# Editing a minibinder against superoxide dismutase

Target, superoxide dismutase: MNDSIKKYISIAEAASSVKKIPIPYSVSSLSPTFSKDLVELHYGTLYSNYISSVNKDPSNKFSFAGAYLHGIYFSQFTDSQKRYSPSGILLKDIKSKFTSFSKFKNEVISACMDVHGSGWIYVSNTLVIKEIPNHEVRDDIFLLIDCWEHAYMLDYKADKKSYYENIWNIFNWEYLEGMYSQ

Starting minibinder: MSDEELEEALEEFTNMYLRVKKQLAKLFKKKGINPAKAQYYLYPFRSAFVSFLESILELDDKKKKKK

The two are predicted to dock like this:
Amino acid sequence: MNDSIKKYISIAEAASSVKKIPIPYSVSSLSPTFSKDLVELHYGTLYSNYISSVNKDPSNKFSFAGAYLHGIYFSQFTDSQKRYSPSGILLKDIKSKFTSFSKFKNEVISACMDVHGSGWIYVSNTLVIKEIPNHEVRDDIFLLIDCWEHAYMLDYKADKKSYYENIWNIFNWEYLEGMYSQ
Amino acid sequence: MSDEELEEALEEFTNMYLRVKKQLAKLFKKKGINPAKAQYYLYPFRSAFVSFLESILELDDKKKKKK
Repeated sequence: MNDSIKKYISIAEAASSVKKIPIPYSVSSLSPTFSKDLVELHYGTLYSNYISSVNKDPSNKFSFAGAYLHGIYFSQFTDSQKRYSPSGILLKDIKSKFTSFSKFKNEVISACMDVHGSGWIYVSNTLVIKEIPNHEVRDDIFLLIDCWEHAYMLDYKADKKSYYENIWNIFNWEYLEGMYSQ
Repeated sequence: MSDEELEEALEEFTNMYLRVKKQLAKLFKKKGINPAKAQYYLYPFRSAFVSFLESILELDDKKKKKK
């Protein structure tokens, strides 16, 4: 009986494991904002490491939040050959709160530049700019920027400002409009 | 309850759990819920079911130690 009960525990755990969120673009298609090597490291290795850690120890809140945030982060991008801008109610609300999209973008970039240590900047679904220290779950994320050094160091070295500016070129605004309305 | 009856119950409950989880995942996908958020929302359901099975294992271990 003990082996049978352990069998069903294993089945339930395997079926309920945290899974890597698939991306609809290739690891090379975010160039020049991110190189293939950076995406392979960040999406391929580092994100997978958070998933492995939380599946090995389901009580590990740090690794769970790491997997959660990276799943959201990589879901936000599209082929760098496309140029998008926000539209509809999202753009109207951005203009109402920040006067213009450019001012909104610059306030987000300024918040990213002000991060000390490891963390994230996100914009809530009420258009409030917030910081996440290290990794923590938030349920109100509309737009998320990874401010950890692993997010930019391979491609940008110390020039994190160029990273924070360039990431705006690859956002999938149709996806972000969906996140905004959740 | 015999060991065979317990085994059949555990198999049935596990299959019901897997079906419910699968249907909830389909609902979240249809509603356009971000997959990472969907995993976060389902995590307490996983935790409760695994804890239930672990409790059954603990009770079975106590019975075997009494023999």

All structures and effects on binding below were computed from predicted interfaces, not measured.

## 1. Q39S, R46V, L53T and E54T

The variant with Q39S, R46V, L53T and E54T was predicted to lose much of its affinity relative to the parent sequence, meaning the best design so far. In the parent, binder Q39 hydrogen-bonded to the backbone of target K19, binder R46 lay against target S16 and P58, and binder L53 covered target Y8 and I9. The shorter replacements may have given up this reach, but the variant could not be placed reliably on the target, and it was dropped.

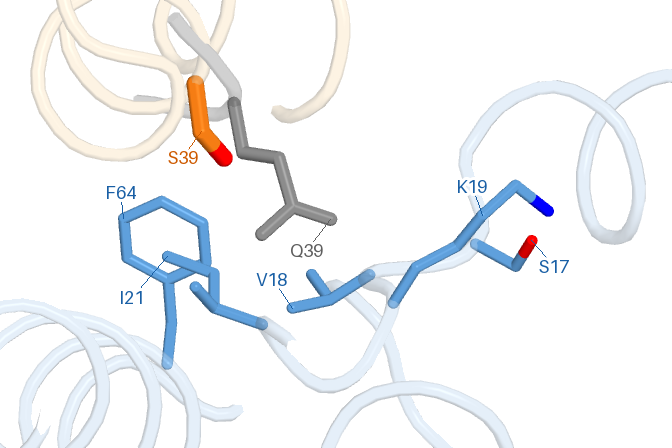
Binder Q39S near target V18, K19 and I21, with the old side chain in gray, the new one in orange and target residues in blue. Dashes in these pictures mark polar contacts in a single prediction; the text counts only contacts that most of the models share.

## 2. K21V and K64I

With K21V and K64I, the binder was predicted to rank alongside the parent sequence. Binder K21 had rested on target A15 and S16 and hydrogen-bonded to the A15 backbone, whereas valine only grazed them. Binder position 64 had little contact before or after. These lysines apparently contributed little, and neither edit was kept.

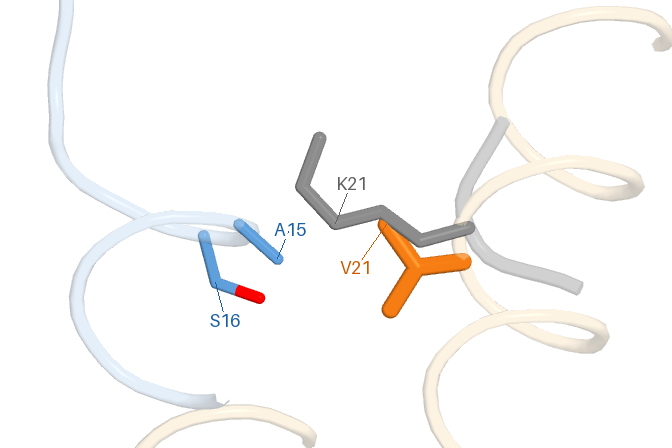
Binder K21V beside target A15 and S16.

## 3. D3L, A36W, Y40L and D61H

Once D3L, A36W, Y40L and D61H were in the sequence, predicted affinity was far lower. Binder A36 had sat against target G71, binder Y40 against target F64, Y68 and V137, and the two aspartates against target M1 and N2. Tryptophan may have been too large for the alanine's site, although no dependable complex emerged to show which edit was responsible. The parent sequence stood.

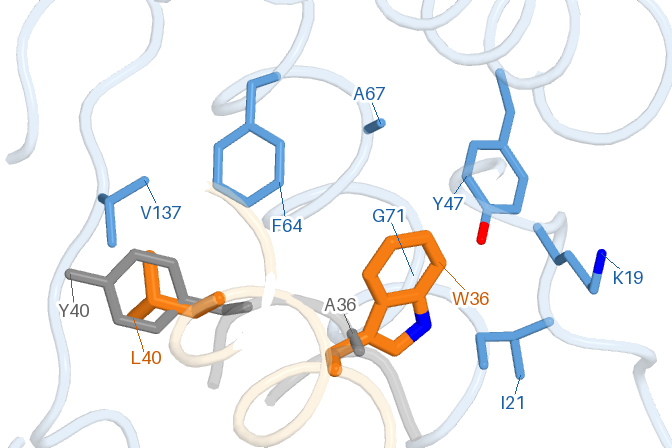
Binder A36W and Y40L among target I21, F64, G71 and V137.

## 4. Q39K and Y43E

The predicted effect of Q39K and Y43E on affinity was strongly detrimental. Binder Q39 and Y43 had both touched target V18 and hydrogen-bonded to the target backbone, at K19 and P58 respectively. The tyrosine also lay against target F64. The variant's position was uncertain, but charged groups plausibly suited this largely nonpolar patch poorly. Both edits were discarded.

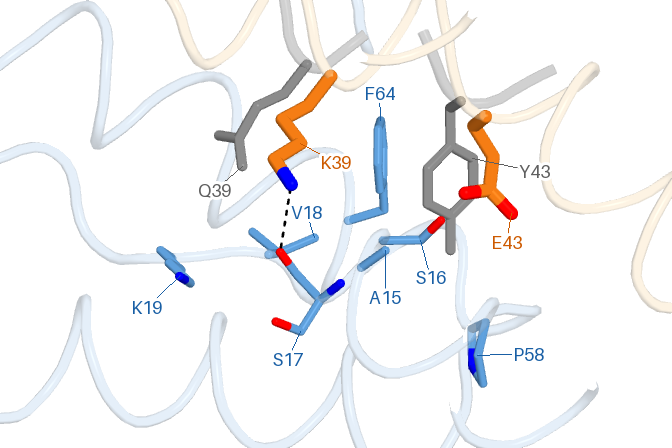
Binder Q39K and Y43E near target V18, K19, P58 and F64.

## 5. L10N, G32H, P35I and F49M

With L10N, G32H, P35I and F49M in place, the binder was predicted to underperform the parent sequence by a wide margin. Binder L10 had nestled against target I5 and Y8, a hydrophobic surface that probably disfavored polar asparagine. Replacing binder G32 and P35 could also have disturbed the turn into the second helix. With no reliable placement, these explanations could not be separated, and the parent was retained.

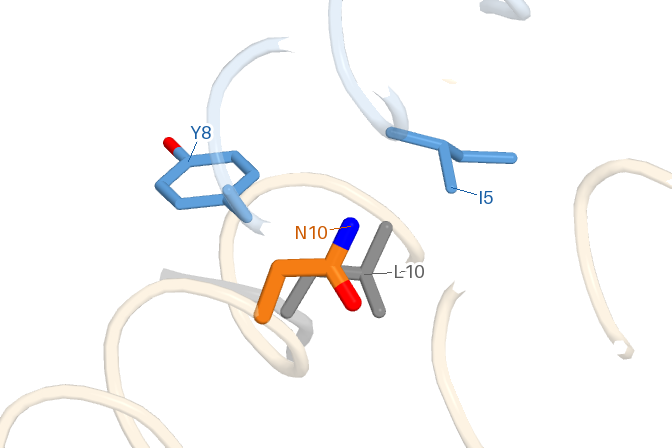
Binder L10N beside target I5 and Y8, with the variant laid onto the parent's pose.

## 6. K21D and P44R

The K21D and P44R variant was predicted to gain a great deal of affinity. Binder D21 hydrogen-bonded to target S16, replacing lysine's bond to the target A15 backbone; a carboxylate is a good acceptor for a serine. Binder position 44 made no lasting contact either way, but removing a proline may have regularized the second helix.

Elsewhere, binder L18 met target I11 and binder A36 met target Y68 and I72, while binder Y17 and G32 lost hydrogen bonds. Neither edit could be credited alone, and both entered the parent sequence.

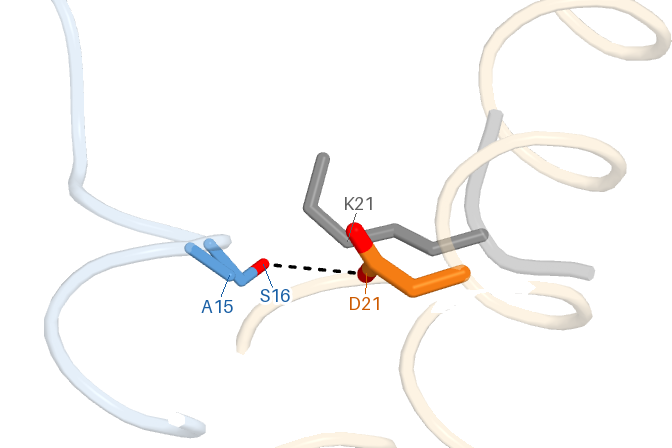
Binder K21D beside target A15 and S16.

## 7. L6I, L10M, T14A and A36Y

With L6I, L10M, T14A and A36Y, the binder was predicted to rank far below the parent sequence. Binder M10 and A14 still touched target Y8, but binder positions 6 and 14 let go of target M1 and I11, respectively. Binder Y36 reached target M179, while binder N34 lost both that contact and its hydrogen bond to target Y175. The ring may have displaced its neighbor as packing along the first helix thinned. Nothing was carried forward.

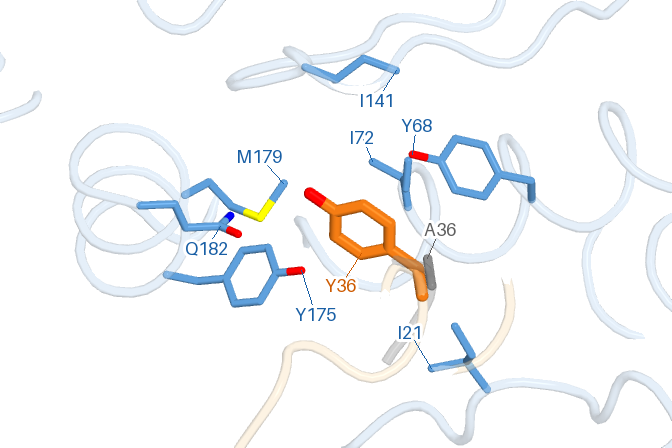
Binder A36Y among target Y68, I72, Y175 and M179.

## 8. E7D and A36Q

Once E7D and A36Q were introduced, modelled affinity was lower. Binder D7 preserved the hydrogen bonds to target S4 and Y8. Binder Q36 spread onto target I21 and G71, while binder P35 lost target I21 and binder V50 lost target I9. This exchange of contacts did not clearly explain the decline, and the parent sequence was unchanged.

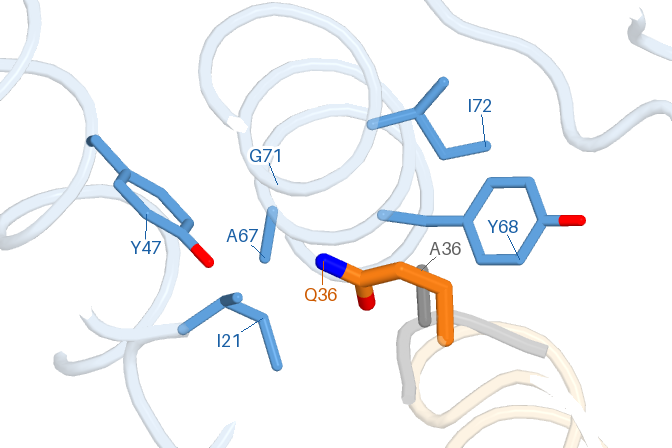
Binder A36Q among target I21, Y68, G71 and I72.

## 9. L42F and L53G

The computed effect of L42F and L53G on affinity was severely detrimental. Binder position 42 only brushed target S16 with either side chain. Binder L53, however, had pressed against target Y8 and I9, which glycine hardly reached, and binder E7 lost its hydrogen bond to target Y8. Glycine was the likelier cause, since it removes hydrophobic surface and tends to weaken helices. The pair was dropped.

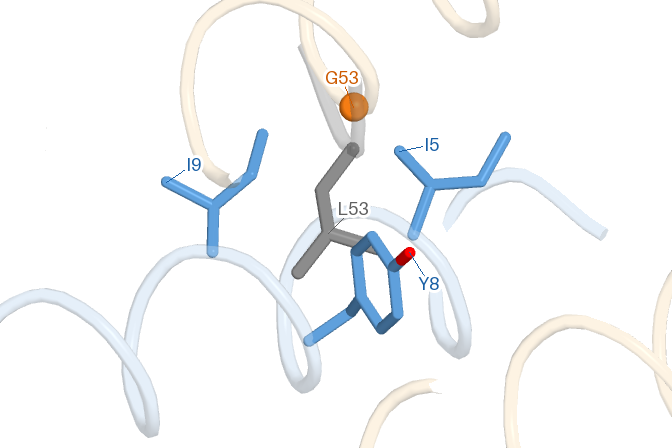
Binder L53G facing target I5, Y8 and I9.

## 10. Y40N and F49I

With Y40N and F49I in place, the binder was predicted to roughly match the parent sequence. Binder N40 stayed against target F64 and Y68 and traded contact with target V137 for a hydrogen bond to target D139, which also formed a salt bridge with binder R44. Meanwhile, binder K37 lost its bond to the target D139 backbone, and binder I49 scarcely reached target A12. Gains and losses seemed to cancel, and neither edit was adopted.

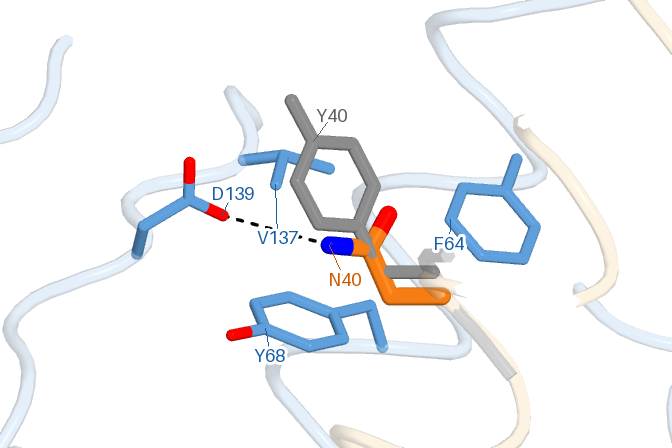
Binder Y40N near target F64, Y68, V137 and D139.

## 11. D3I, D21P, L53F and L57F

The variant with D3I, D21P, L53F and L57F was predicted to lose affinity. Both phenylalanines maintained the leucines' contacts, with binder F53 adding target I5, but binder E7 came away from target Y8. Binder I3 lost target M1, and binder P21 lost the hydrogen bond to target S16. Proline may also have distorted the first helix. The parent sequence was kept.

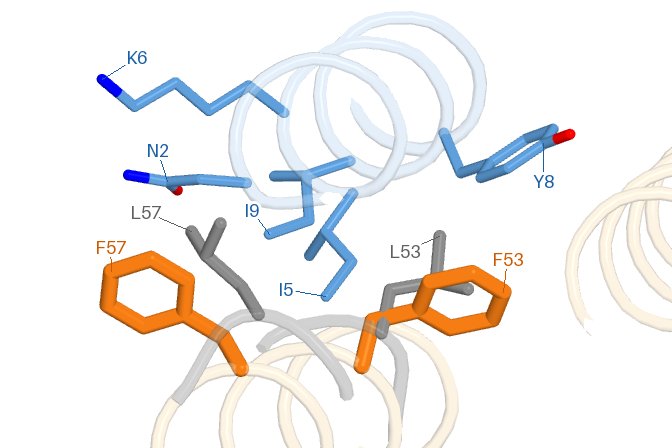
Binder L53F and L57F along target N2, I5, Y8 and I9.

## 12. R46K and L57E

With R46K and L57E, the binder was predicted to rank above the parent sequence. Binder K46 retained arginine's contacts with target A12 and E13 and its bond to the E13 backbone, while another backbone bond moved from target S16 to A15. Lysine may have suited the carbonyls exposed at the end of that target helix. Binder E57 stayed on target I5 and exchanged target N2 for K6, a plausible charge match, although no salt bridge appeared. Both edits were carried forward.

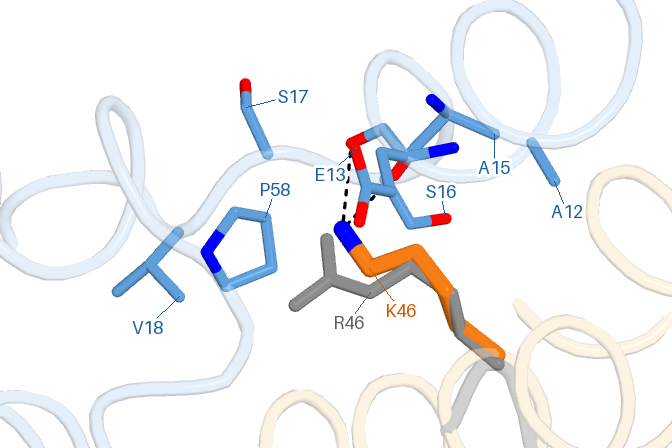
Binder R46K near target A12, E13, A15 and S16.

## 13. A36Q and Y40L

Once A36Q and Y40L were in the sequence, predicted affinity was essentially unchanged. Binder L40 covered target F64, Y68 and V137 as tyrosine had, and binder R44 formed a salt bridge with target D139. Binder Q36 hydrogen-bonded to the target G71 backbone but again took over target I21 from binder P35. The added polar contacts brought no evident net benefit, and the parent sequence stood.

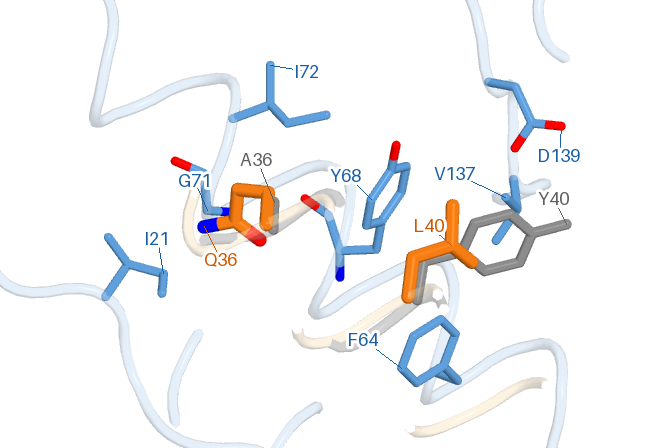
Binder A36Q and Y40L among target I21, F64, Y68, G71 and D139.

## 14. E7D, L10V, Y17F and Y40L

The predicted effect of E7D, L10V, Y17F and Y40L on affinity was beneficial. Binder L40 again preserved the hydrophobic contacts, accompanied by the salt bridge from binder R44 to target D139. Binder F17 lay on target A12 and A15, suggesting that the hydroxyl was dispensable. Binder D7 held target S4 but released Y8, and binder V10 held target Y8 while binder L6 took over target I5. The smaller side chains may have let the helices settle better, though no single edit was isolated. All four joined the parent sequence.

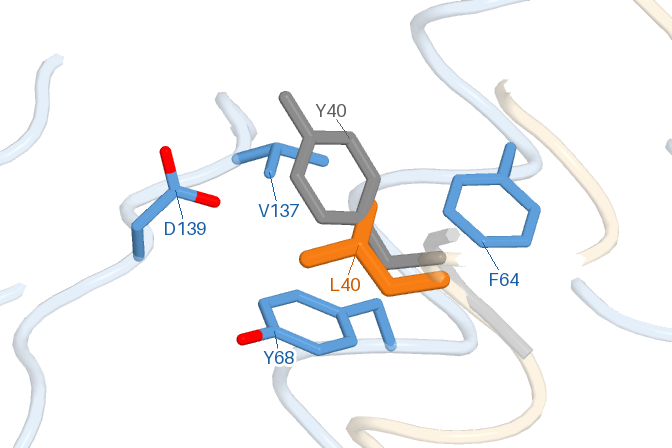
Binder Y40L near target F64, Y68, V137 and D139.

## 15. L6T, Y43V, K46Y and V50S

With L6T, Y43V, K46Y and V50S in place, the binder was predicted to fall far short of the parent sequence. The edits removed side chains that had bonded to the target backbone at P58, E13 and A15, and made polar the positions facing target I5 and A12. Any of these changes could have mattered, as the variant had no trustworthy bound structure. It was discarded.

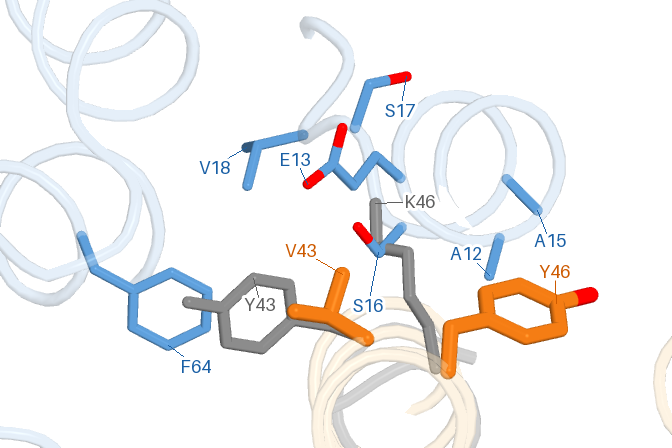
Binder K46Y and Y43V near target A12, E13, A15 and F64.

## What the target favored

The best design came from trial 14 and was predicted to bind far better than the start. It carried E7D, L10V, Y17F, K21D, Y40L, P44R, R46K and L57E.

Final sequence: MSDEELDEAVEEFTNMFLRVDKQLAKLFKKKGINPAKAQLYLYRFKSAFVSFLESIEELDDKKKKKK

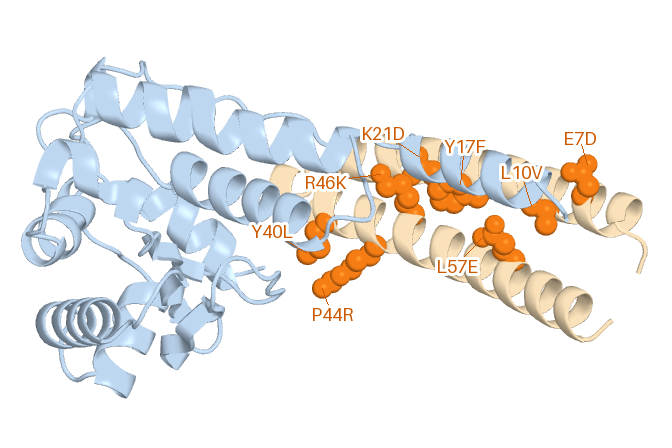
The final complex, with the target in pale blue, the binder in pale orange and side chains that differ from the start as orange spheres.

The predictions favored a hydrophobic face against target I5, Y8, I9, I11 and A12, supplied by binder L6, V10, F17, L18, F49, V50 and L53. A second patch, around target F64, Y68, I72 and V137, suited a small residue at binder position 36, leucine at 40 and tyrosine at 43.

Around these patches, they favored polar partners: binder D7 and D21 for target S4 and S16, binder N34 for target Y175, and binder Q39, Y43 and K46 for exposed target backbone. Binder E57 sat beside target K6, and binder R44 paired with target D139 when binder position 40 was smaller than tyrosine, although that bridge did not ensure a gain.

They disfavored variants with large aromatics at binder position 36, glycine or threonine at 53, polar residues on the hydrophobic face, or replacements for Y43. Designs also fared better without proline at binder positions 21 and 44. Because every trial combined edits, each of these preferences remained an inference.